# Side-chain choices in a minibinder for an NFACT domain protein

A surface that mixes oily side chains with charged ones poses a chemical problem. A binder gains by covering the oily groups, but each charge it shields from water needs a new partner. The site considered here, on an NFACT RNA-binding domain-containing protein from Microbotryomycetes, is such a surface, with isoleucines and a valine among acidic and basic residues.

The target sequence is: MVLFYTSTALGDDKPVTIYAGKDKFENEELLRYYAERDVWVHVDKLSSPHIYVRLPEGIAWDAMPEKLMIDAGQLVKAGSIQGNKQAVTILFTPASNLKKDGSYATGAVSFHNDRLVKRFRIEERVNAIVTRLGKTKVERQIDHEAEKVERERQEHRKKRDAANKIKNEKLLLARQRKAEAEARDYSRMHAQSDAHDWEQDEWDASRPEGDFDPNEDFM

The starting design, a helical minibinder of 92 residues, is: GGDDDDELYRLYIEHQVIVRLGKEFIKGGDDDDGDNPEFKKAFKEFLKKSNDYDFKLSEVRKEMKKLLEKLSKKQQKKFKKKFEKYKKEQEQ

Folding the sequences together gives this model.
């Protein structure tokens, strides 16, 4: 079971997913199956939930808006037995920065790069924030492998759609350039034809000057 | 969020700063009084109240006023000056 919360810290039109494992088993699974843009959030030096913020595109993990850091920090503090009772420092780091080796017997988290950790101080629990996030809670059973496959499929579709958009823009430009070139040729043909038509040869009144239309189906 | 969400986060910052300053004033043993048991008691009540399930952040500024009333005028000026300083630091 995964616990999902929704933060409106970035506005009602930009909801942010925050999620946590319900138990130790799910916590281990999430260490393997977090998304690329996920930020791990934990109480420093104390036992606490492992909370993940799924950042929207365009927001760097180290430029997370303070309101979102407040929401995530209040949530993780409230879920810590010891941390709920005292001032805490909250750790924020890309989930990819977590070191997964099992050599650390005391349960403390290690990082690949210690400089990629942001610290945020929370003096006191604020029930207005914790309660608001708690009202958004949804428990879901997650097939982590299926979710990973779906995320990868969506990224592939985005790449394909972006490539198609570029292709369509190139085709539109090519049609425009062709139409402009044919318009010049048509004007030149009519200017030449007008000078030559002083002899008035009528059998070919449909001559090329007629409806030499730049629209072609070979687009 | 809406206008209420923006006000929520402003009052949140004020609440955190008040807590930080209250702790400093209890531990500091200030110039005027040394030990101030009335402020210490009022600050403990503030913490208990602000941690209550029903506490509304809209009350933060009213509760701060009650705390300041337990300080001398010299201490109130110092508290207010630090409050604005720490609030700016939190917002950066």
């Amino acid at each position: 079971m995964v616990l999902f919360y929704t933060s409106t810290a970035l506005g009602d039109d930009k909801p942010v997913t925050i999620y946590a494992g319900k138990d130790k088993f799910e916590n281990e699974e999430l260490l393997r199956y977090y998304a690329e843009r996920d930020v791990w959030v934990h109480v420093d030096k104390l036992s606490s939930p492992h909370i993940y913020v799924r950042l929207p595109e365009g927001i760097a993990w180290d430029a997370m808006p303070e309101k979102l850091m407040i929401d995530a920090g209040q949530l993780v503090k409230a879920g810590s037995i010891q941390g709920n009772k005292q001032a805490v420092t909250i750790l924020f780091t890309p989930a990819s920065n977590l070191k997964k080796d099992g050599s650390y017997a005391t349960g403390a988290v290690s990082f690949h790069n210690d400089r990629l950790v942001k610290r945020f101080r929370i003096e006191e629990r604020v029930n207005a924030i914790v309660t608001r996030l708690g009202k958004t809670k949804v428990e879901r059973q997650i097939d982590h492998e299926a979710e990973k496959v779906e995320r990868e499929r969506q990224e592939h579709r985005k790449k394909r759609d972006a490539a198609n958009k570029i292709k369509n823009e190139k085709l539109l430009l090519a049609r425009q350039r062709k139409a402009e070139a044919e318009a010049r040729d048509y004007s030149r043909m009519h200017a030449q034809s007008d000078a030559h038509d002083w002899e008035q040869d009528e059998w070919d009144a449909s001559r090329p000057e007629g409806d030499f239309d730049p629209n072609e189906d070979f687009m | 969020g809406g206008d209420d969400d923006d006000e929520l986060y402003r009052l949140y910052i004020e609440h955190q700063v008040i807590v930080r300053l209250g702790k400093e004033f209890i531990k500091g043993g200030d110039d005027d009084d040394g030990d101030n048991p009335e402020f210490k008691k009022a600050f403990k009540e503030f913490l208990k109240k602000s941690n209550d399930y029903d506490f509304k952040l809209s009350e933060v500024r009213k509760e701060m006023k009650k705390l300041l009333e337990k300080l001398s005028k010299k201490q109130q000026k110092k508290f207010k000056k630090k409050f604005e300083k720490y609030k700016k630091e939190q917002e950066q």

Every structure and binding effect described here comes from computation, with nothing measured at the bench. Each step makes one substitution in the template, meaning the best binder so far, and is judged against it.

1. Is there any predicted binding penalty from arginine in place of Tyr9? Yes, a large one. In the binder's first helix, Tyr9 rests against the target's Ala9, Lys67, Ile70 and Asp71 and hydrogen bonds to its Asp71 and Arg132. The variant cannot be placed reliably, but a flexible, positive side chain probably fills the ring's space poorly, especially near two positive target residues. Tyrosine stays.

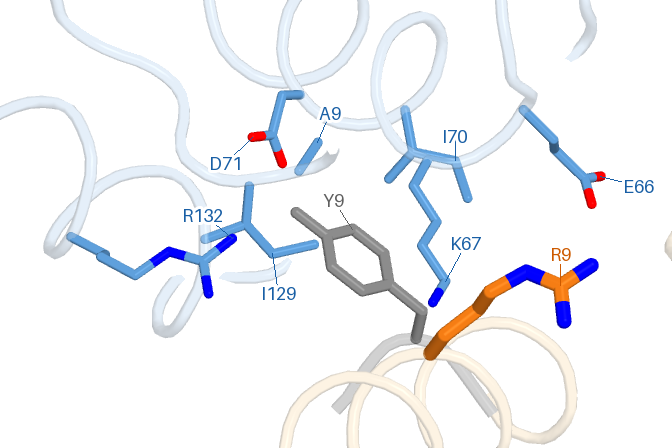
Arginine (orange) in place of Tyr9 (gray), laid onto the template's pose, with target residues including Lys67, Ile70, Asp71 and Arg132 in blue. Each close-up shows one of several predicted models, with close polar atoms joined by dashes; the discussion ignores those that don't recur across predictions.

2. Is phenylalanine in place of Tyr9 tolerated without loss of predicted affinity? No, affinity is lost in the model, though less than with arginine. Phenylalanine keeps the ring but lacks the hydroxyl that bonds to the target's Asp71 and Arg132. Its pose is also uncertain, yet the two results suggest that both ring and hydroxyl contribute. The template is unchanged.

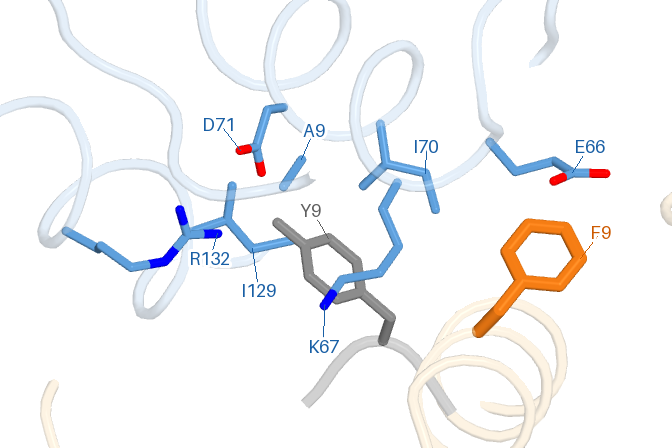
Phenylalanine in place of Tyr9, with the target's Lys67, Ile70, Asp71 and Arg132.

3. In the model, does leucine in place of Tyr12 tighten or loosen the complex? It loosens it greatly. Tyr12, a turn further along the binder's helix, lies against the target's Ile70, Val126 and Ile129 and hydrogen bonds to its Gln74. No dependable pose emerges for leucine, which cannot form that bond and is probably too short to span the patch. Tyr12 is kept.

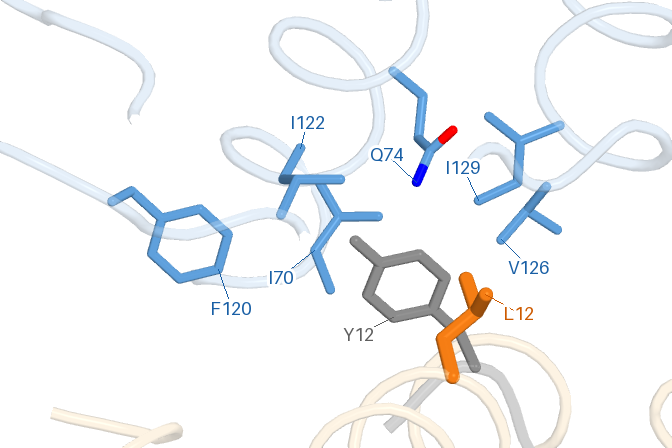
Leucine in place of Tyr12, with the target's Ile70, Gln74, Val126 and Ile129.

4. How does predicted binding shift, if at all, with aspartate in place of Gln16? It shifts sharply downward. From the binder's first helix, Gln16 hydrogen bonds to the backbone of the target's loop at Glu123 and Glu124. The variant's position is unresolved, but aspartate plausibly falls short of that backbone while bringing negative charge toward two glutamates. The substitution is dropped.

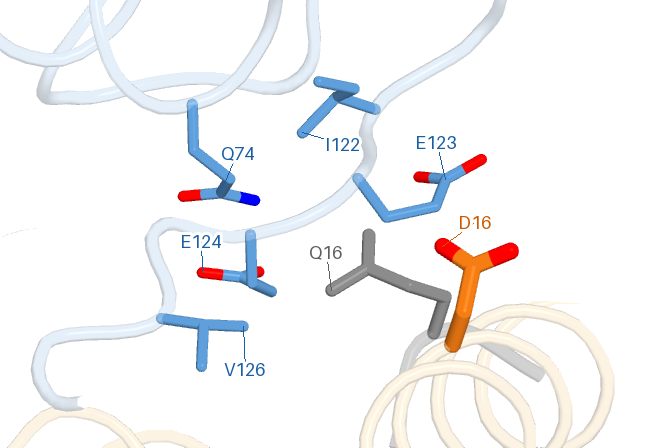
Aspartate in place of Gln16, with the target's Gln74, Ile122, Glu123 and Glu124.

5. Does arginine in place of Gln16 carry any computed binding penalty? Yes, a heavy one, and again the model cannot settle on a complex. Both charges fare badly beside the target's Glu123 and Glu124, which suggests that what counts is a neutral amide of suitable length meeting their backbone. Glutamine remains.

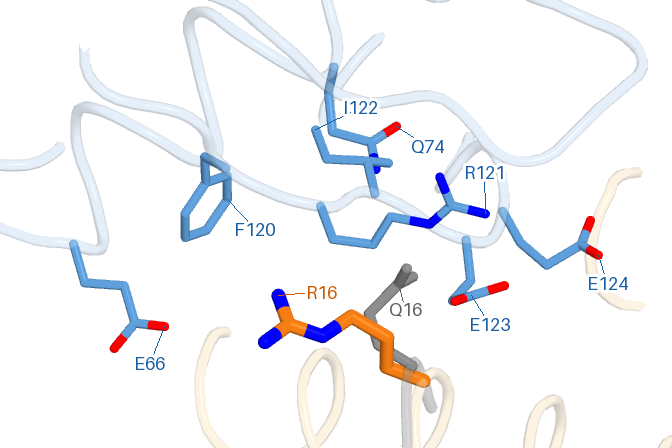
Arginine in place of Gln16, with the target's Arg121, Ile122, Glu123 and Glu124.

6. Can the binder take proline in place of Tyr53 without losing affinity? Yes, and predicted affinity even improves. Tyr53, in a binder loop, only grazes the target's Asn127 and Thr131, and proline grazes just the former. These contacts do not explain the gain, though proline may stiffen the loop in a useful shape. This variant becomes the template.

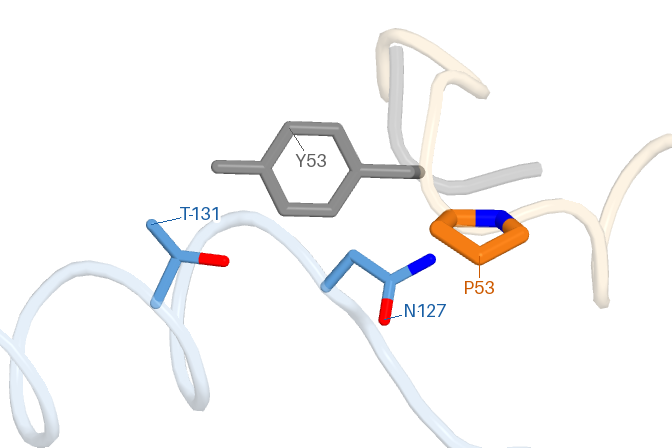
Proline in place of Tyr53, with the target's Asn127 and Thr131.

7. Does asparagine in place of Arg20 tighten or loosen the modelled complex? It loosens it. Either side chain, projecting from the binder's first helix, leans on the target's Glu123. Asparagine is shorter and neutral, so it probably gives up some attraction to that glutamate. Arg20 stays.

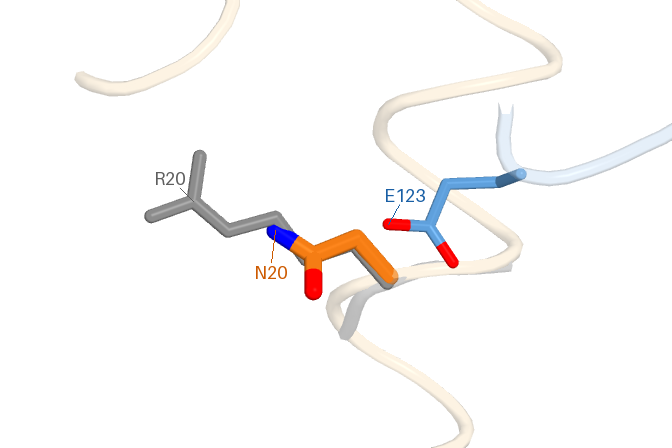
Asparagine in place of Arg20, with the target's Glu123.

8. Which way, if any, does computed binding move with methionine in place of Leu47? It moves upward. Leu47, in the binder's second helix, hardly reaches the target's Glu124, whereas methionine settles against it. A longer, unbranched chain may be better able to lie along the glutamate's carbon atoms. Met47 joins Pro53 in the template.

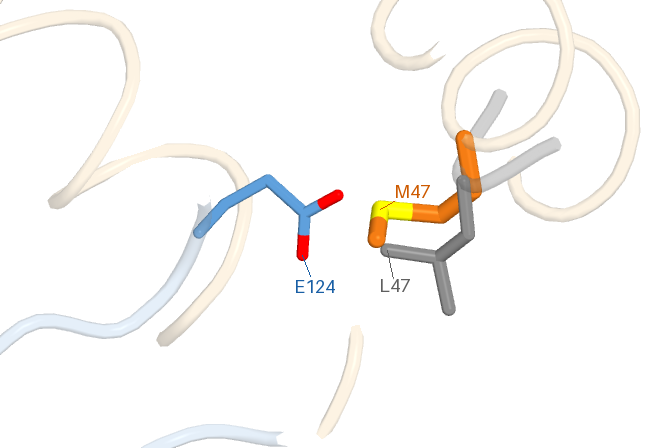
Methionine in place of Leu47, with the target's Glu124.

9. Any cost to predicted binding from lysine in place of Arg20? Yes, there is a penalty. Lysine keeps both the positive charge and the contact with the target's Glu123, so the contacts alone offer no explanation. Since asparagine also loses ground, arginine's broad, flat guanidinium group may be what suits this spot. The template keeps it.

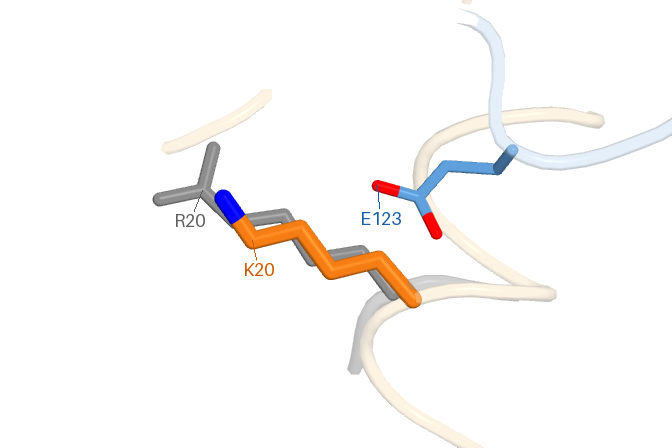
Lysine in place of Arg20, with the target's Glu123.

10. Is lysine in place of Asn51 tolerated with no drop in modelled affinity? Yes, and the prediction even improves. In the template, Asn51 at the end of the second helix hydrogen bonds to the target's Glu124. Lysine lies against that glutamate instead, and their opposite charges probably account for the gain. Lys51 is carried forward.

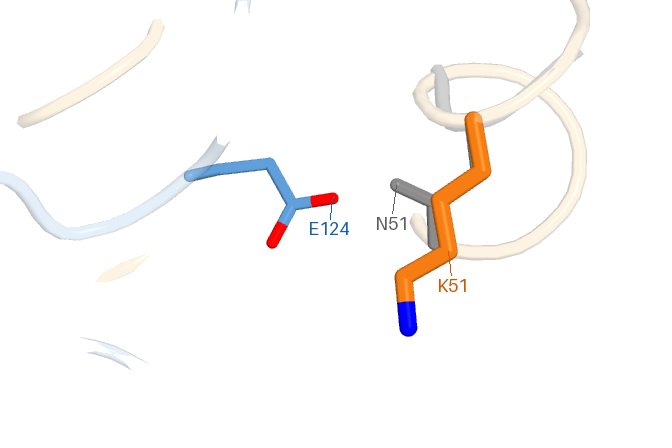
Lysine in place of Asn51, with the target's Glu124.

11. Is the computed complex tighter or looser with phenylalanine in place of Met47? It is looser. The ring only brushes the target's Glu124, where methionine sits snugly, and the binder's Val19 also loses contact with that glutamate. Like branched leucine, a rigid ring seems less able to adapt to this space. Methionine is retained.

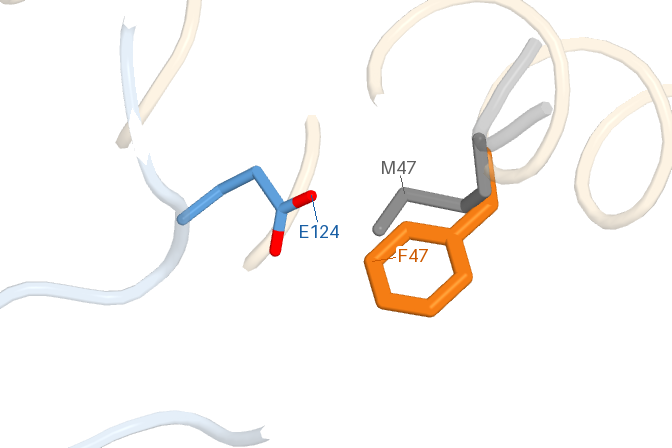
Phenylalanine in place of Met47, with the target's Glu124.

12. What happens to expected binding with aspartate in place of Leu57? It falls steeply. Leu57, in the binder's third helix, covers the target's Val126, while aspartate merely skims that valine and nearby Ala128. The binder's Tyr9 also comes away from the target's Ala9, and its Met47 from the target's Glu124. A charge at this oily contact apparently unsettles the wider interface, and leucine stays.

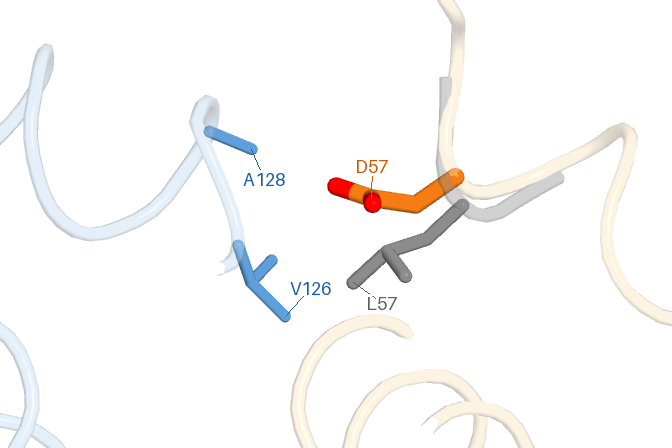
Aspartate in place of Leu57, with the target's Val126 and Ala128.

13. Is a binding penalty predicted for glutamate in place of Asp6? None, and no bonus either. Both acids form a salt bridge from the binder's first helix to the target's Lys67, whose flexible side chain presumably accommodates the extra length. The template retains aspartate.

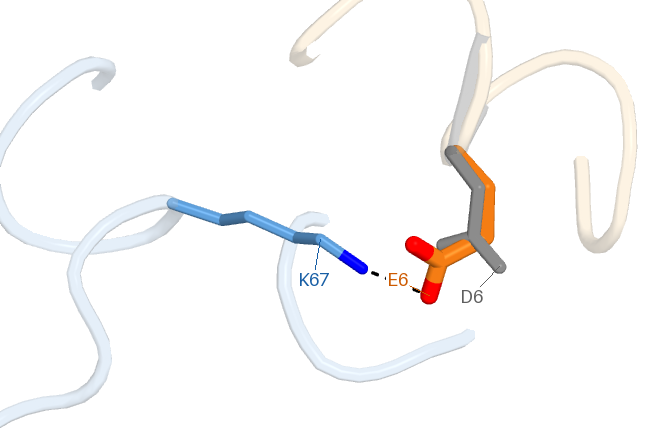
Glutamate in place of Asp6, with the target's Lys67.

14. Does predicted affinity survive serine in place of Gly1? Yes, it is about the same. The backbone of the binder's first residue hydrogen bonds to the target's Asp12, while serine finds no lasting contact. A bond at an exposed chain end is probably worth little. Glycine stays in the template.

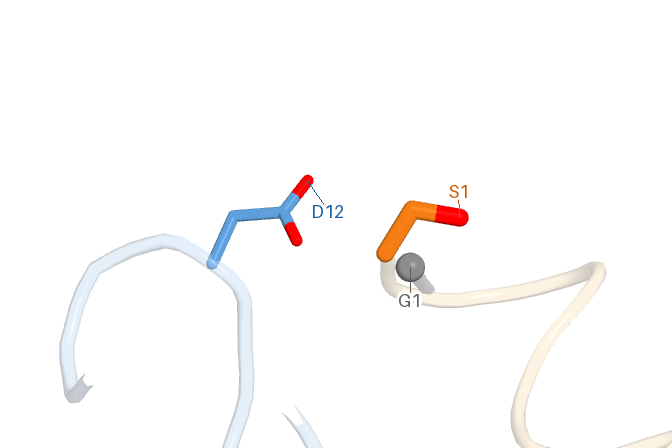
Serine in place of Gly1, with the target's Asp12.

15. In the model, does tyrosine in place of Gln90 tighten or loosen the complex? It tightens it. Gln90, in the binder's fourth helix, makes only glancing contact with the target's Glu66, Phe120 and Arg121. Tyrosine presses against the first two, and its broad ring probably adds enough buried surface to outweigh the lost packing between the binder's Lys51 and the target's Glu124. Tyr90 is kept.

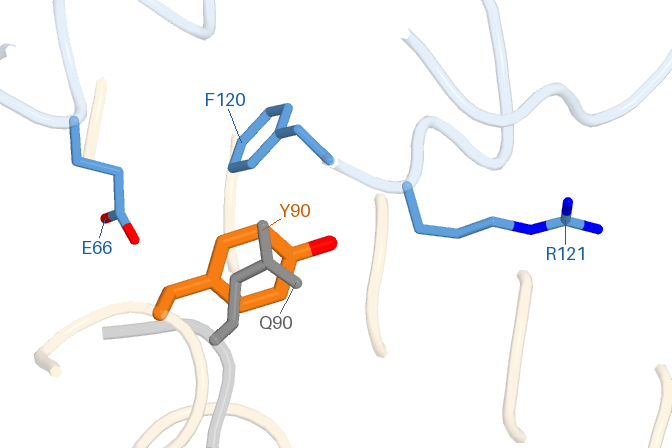
Tyrosine in place of Gln90, with the target's Glu66, Phe120 and Arg121.

The best design overall combines Met47, Lys51, Pro53 and Tyr90. It ranks far above the start in predicted binding, and its interface is modelled with confidence, including a salt bridge from Lys51 to the target's Glu124.

Its sequence is: GGDDDDELYRLYIEHQVIVRLGKEFIKGGDDDDGDNPEFKKAFKEFMKKSKDPDFKLSEVRKEMKKLLEKLSKKQQKKFKKKFEKYKKEYEQ

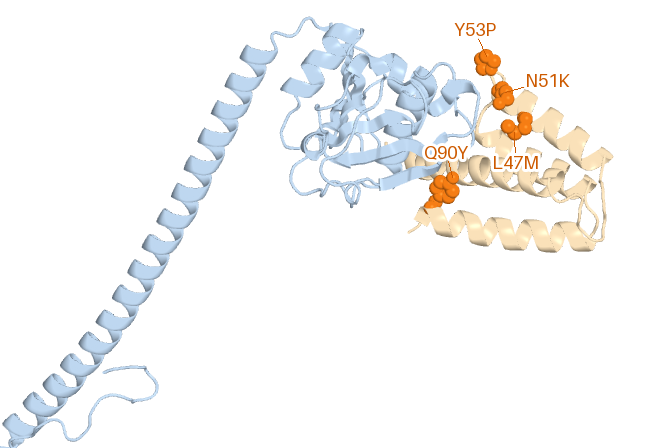
The whole final complex, with the target pale blue, the binder pale orange and the side chains that differ from the start as orange spheres.

What does this target want from a binder? The predictions favor a first helix whose side chains pair shape with hydrogen bonding. That means tyrosines at binder positions 9 and 12, covering the surface around the target's Ile70 while bonding to its polar neighbours, and glutamine at 16 to meet the target's loop backbone. Leucine at binder position 57 supplies an oily partner for the target's Val126.

Around that core, the predictions favor arginine at 20, flexible methionine at 47 and lysine at 51, facing the target's Glu123 and Glu124. They also favor proline in the binder's loop at 53, and tyrosine at 90 against the target's Glu66 and Phe120. Either acid serves at binder position 6, as does glycine or serine at 1.

The changes that most harm predicted binding are arginine at 9, leucine at 12, either charge at 16 and aspartate at 57. Smaller penalties follow from removing the hydroxyl at 9, putting lysine or asparagine at 20, or placing phenylalanine at 47. Even beside the target's acidic loop, a positive charge appears to help only when the side chain carrying it also fits.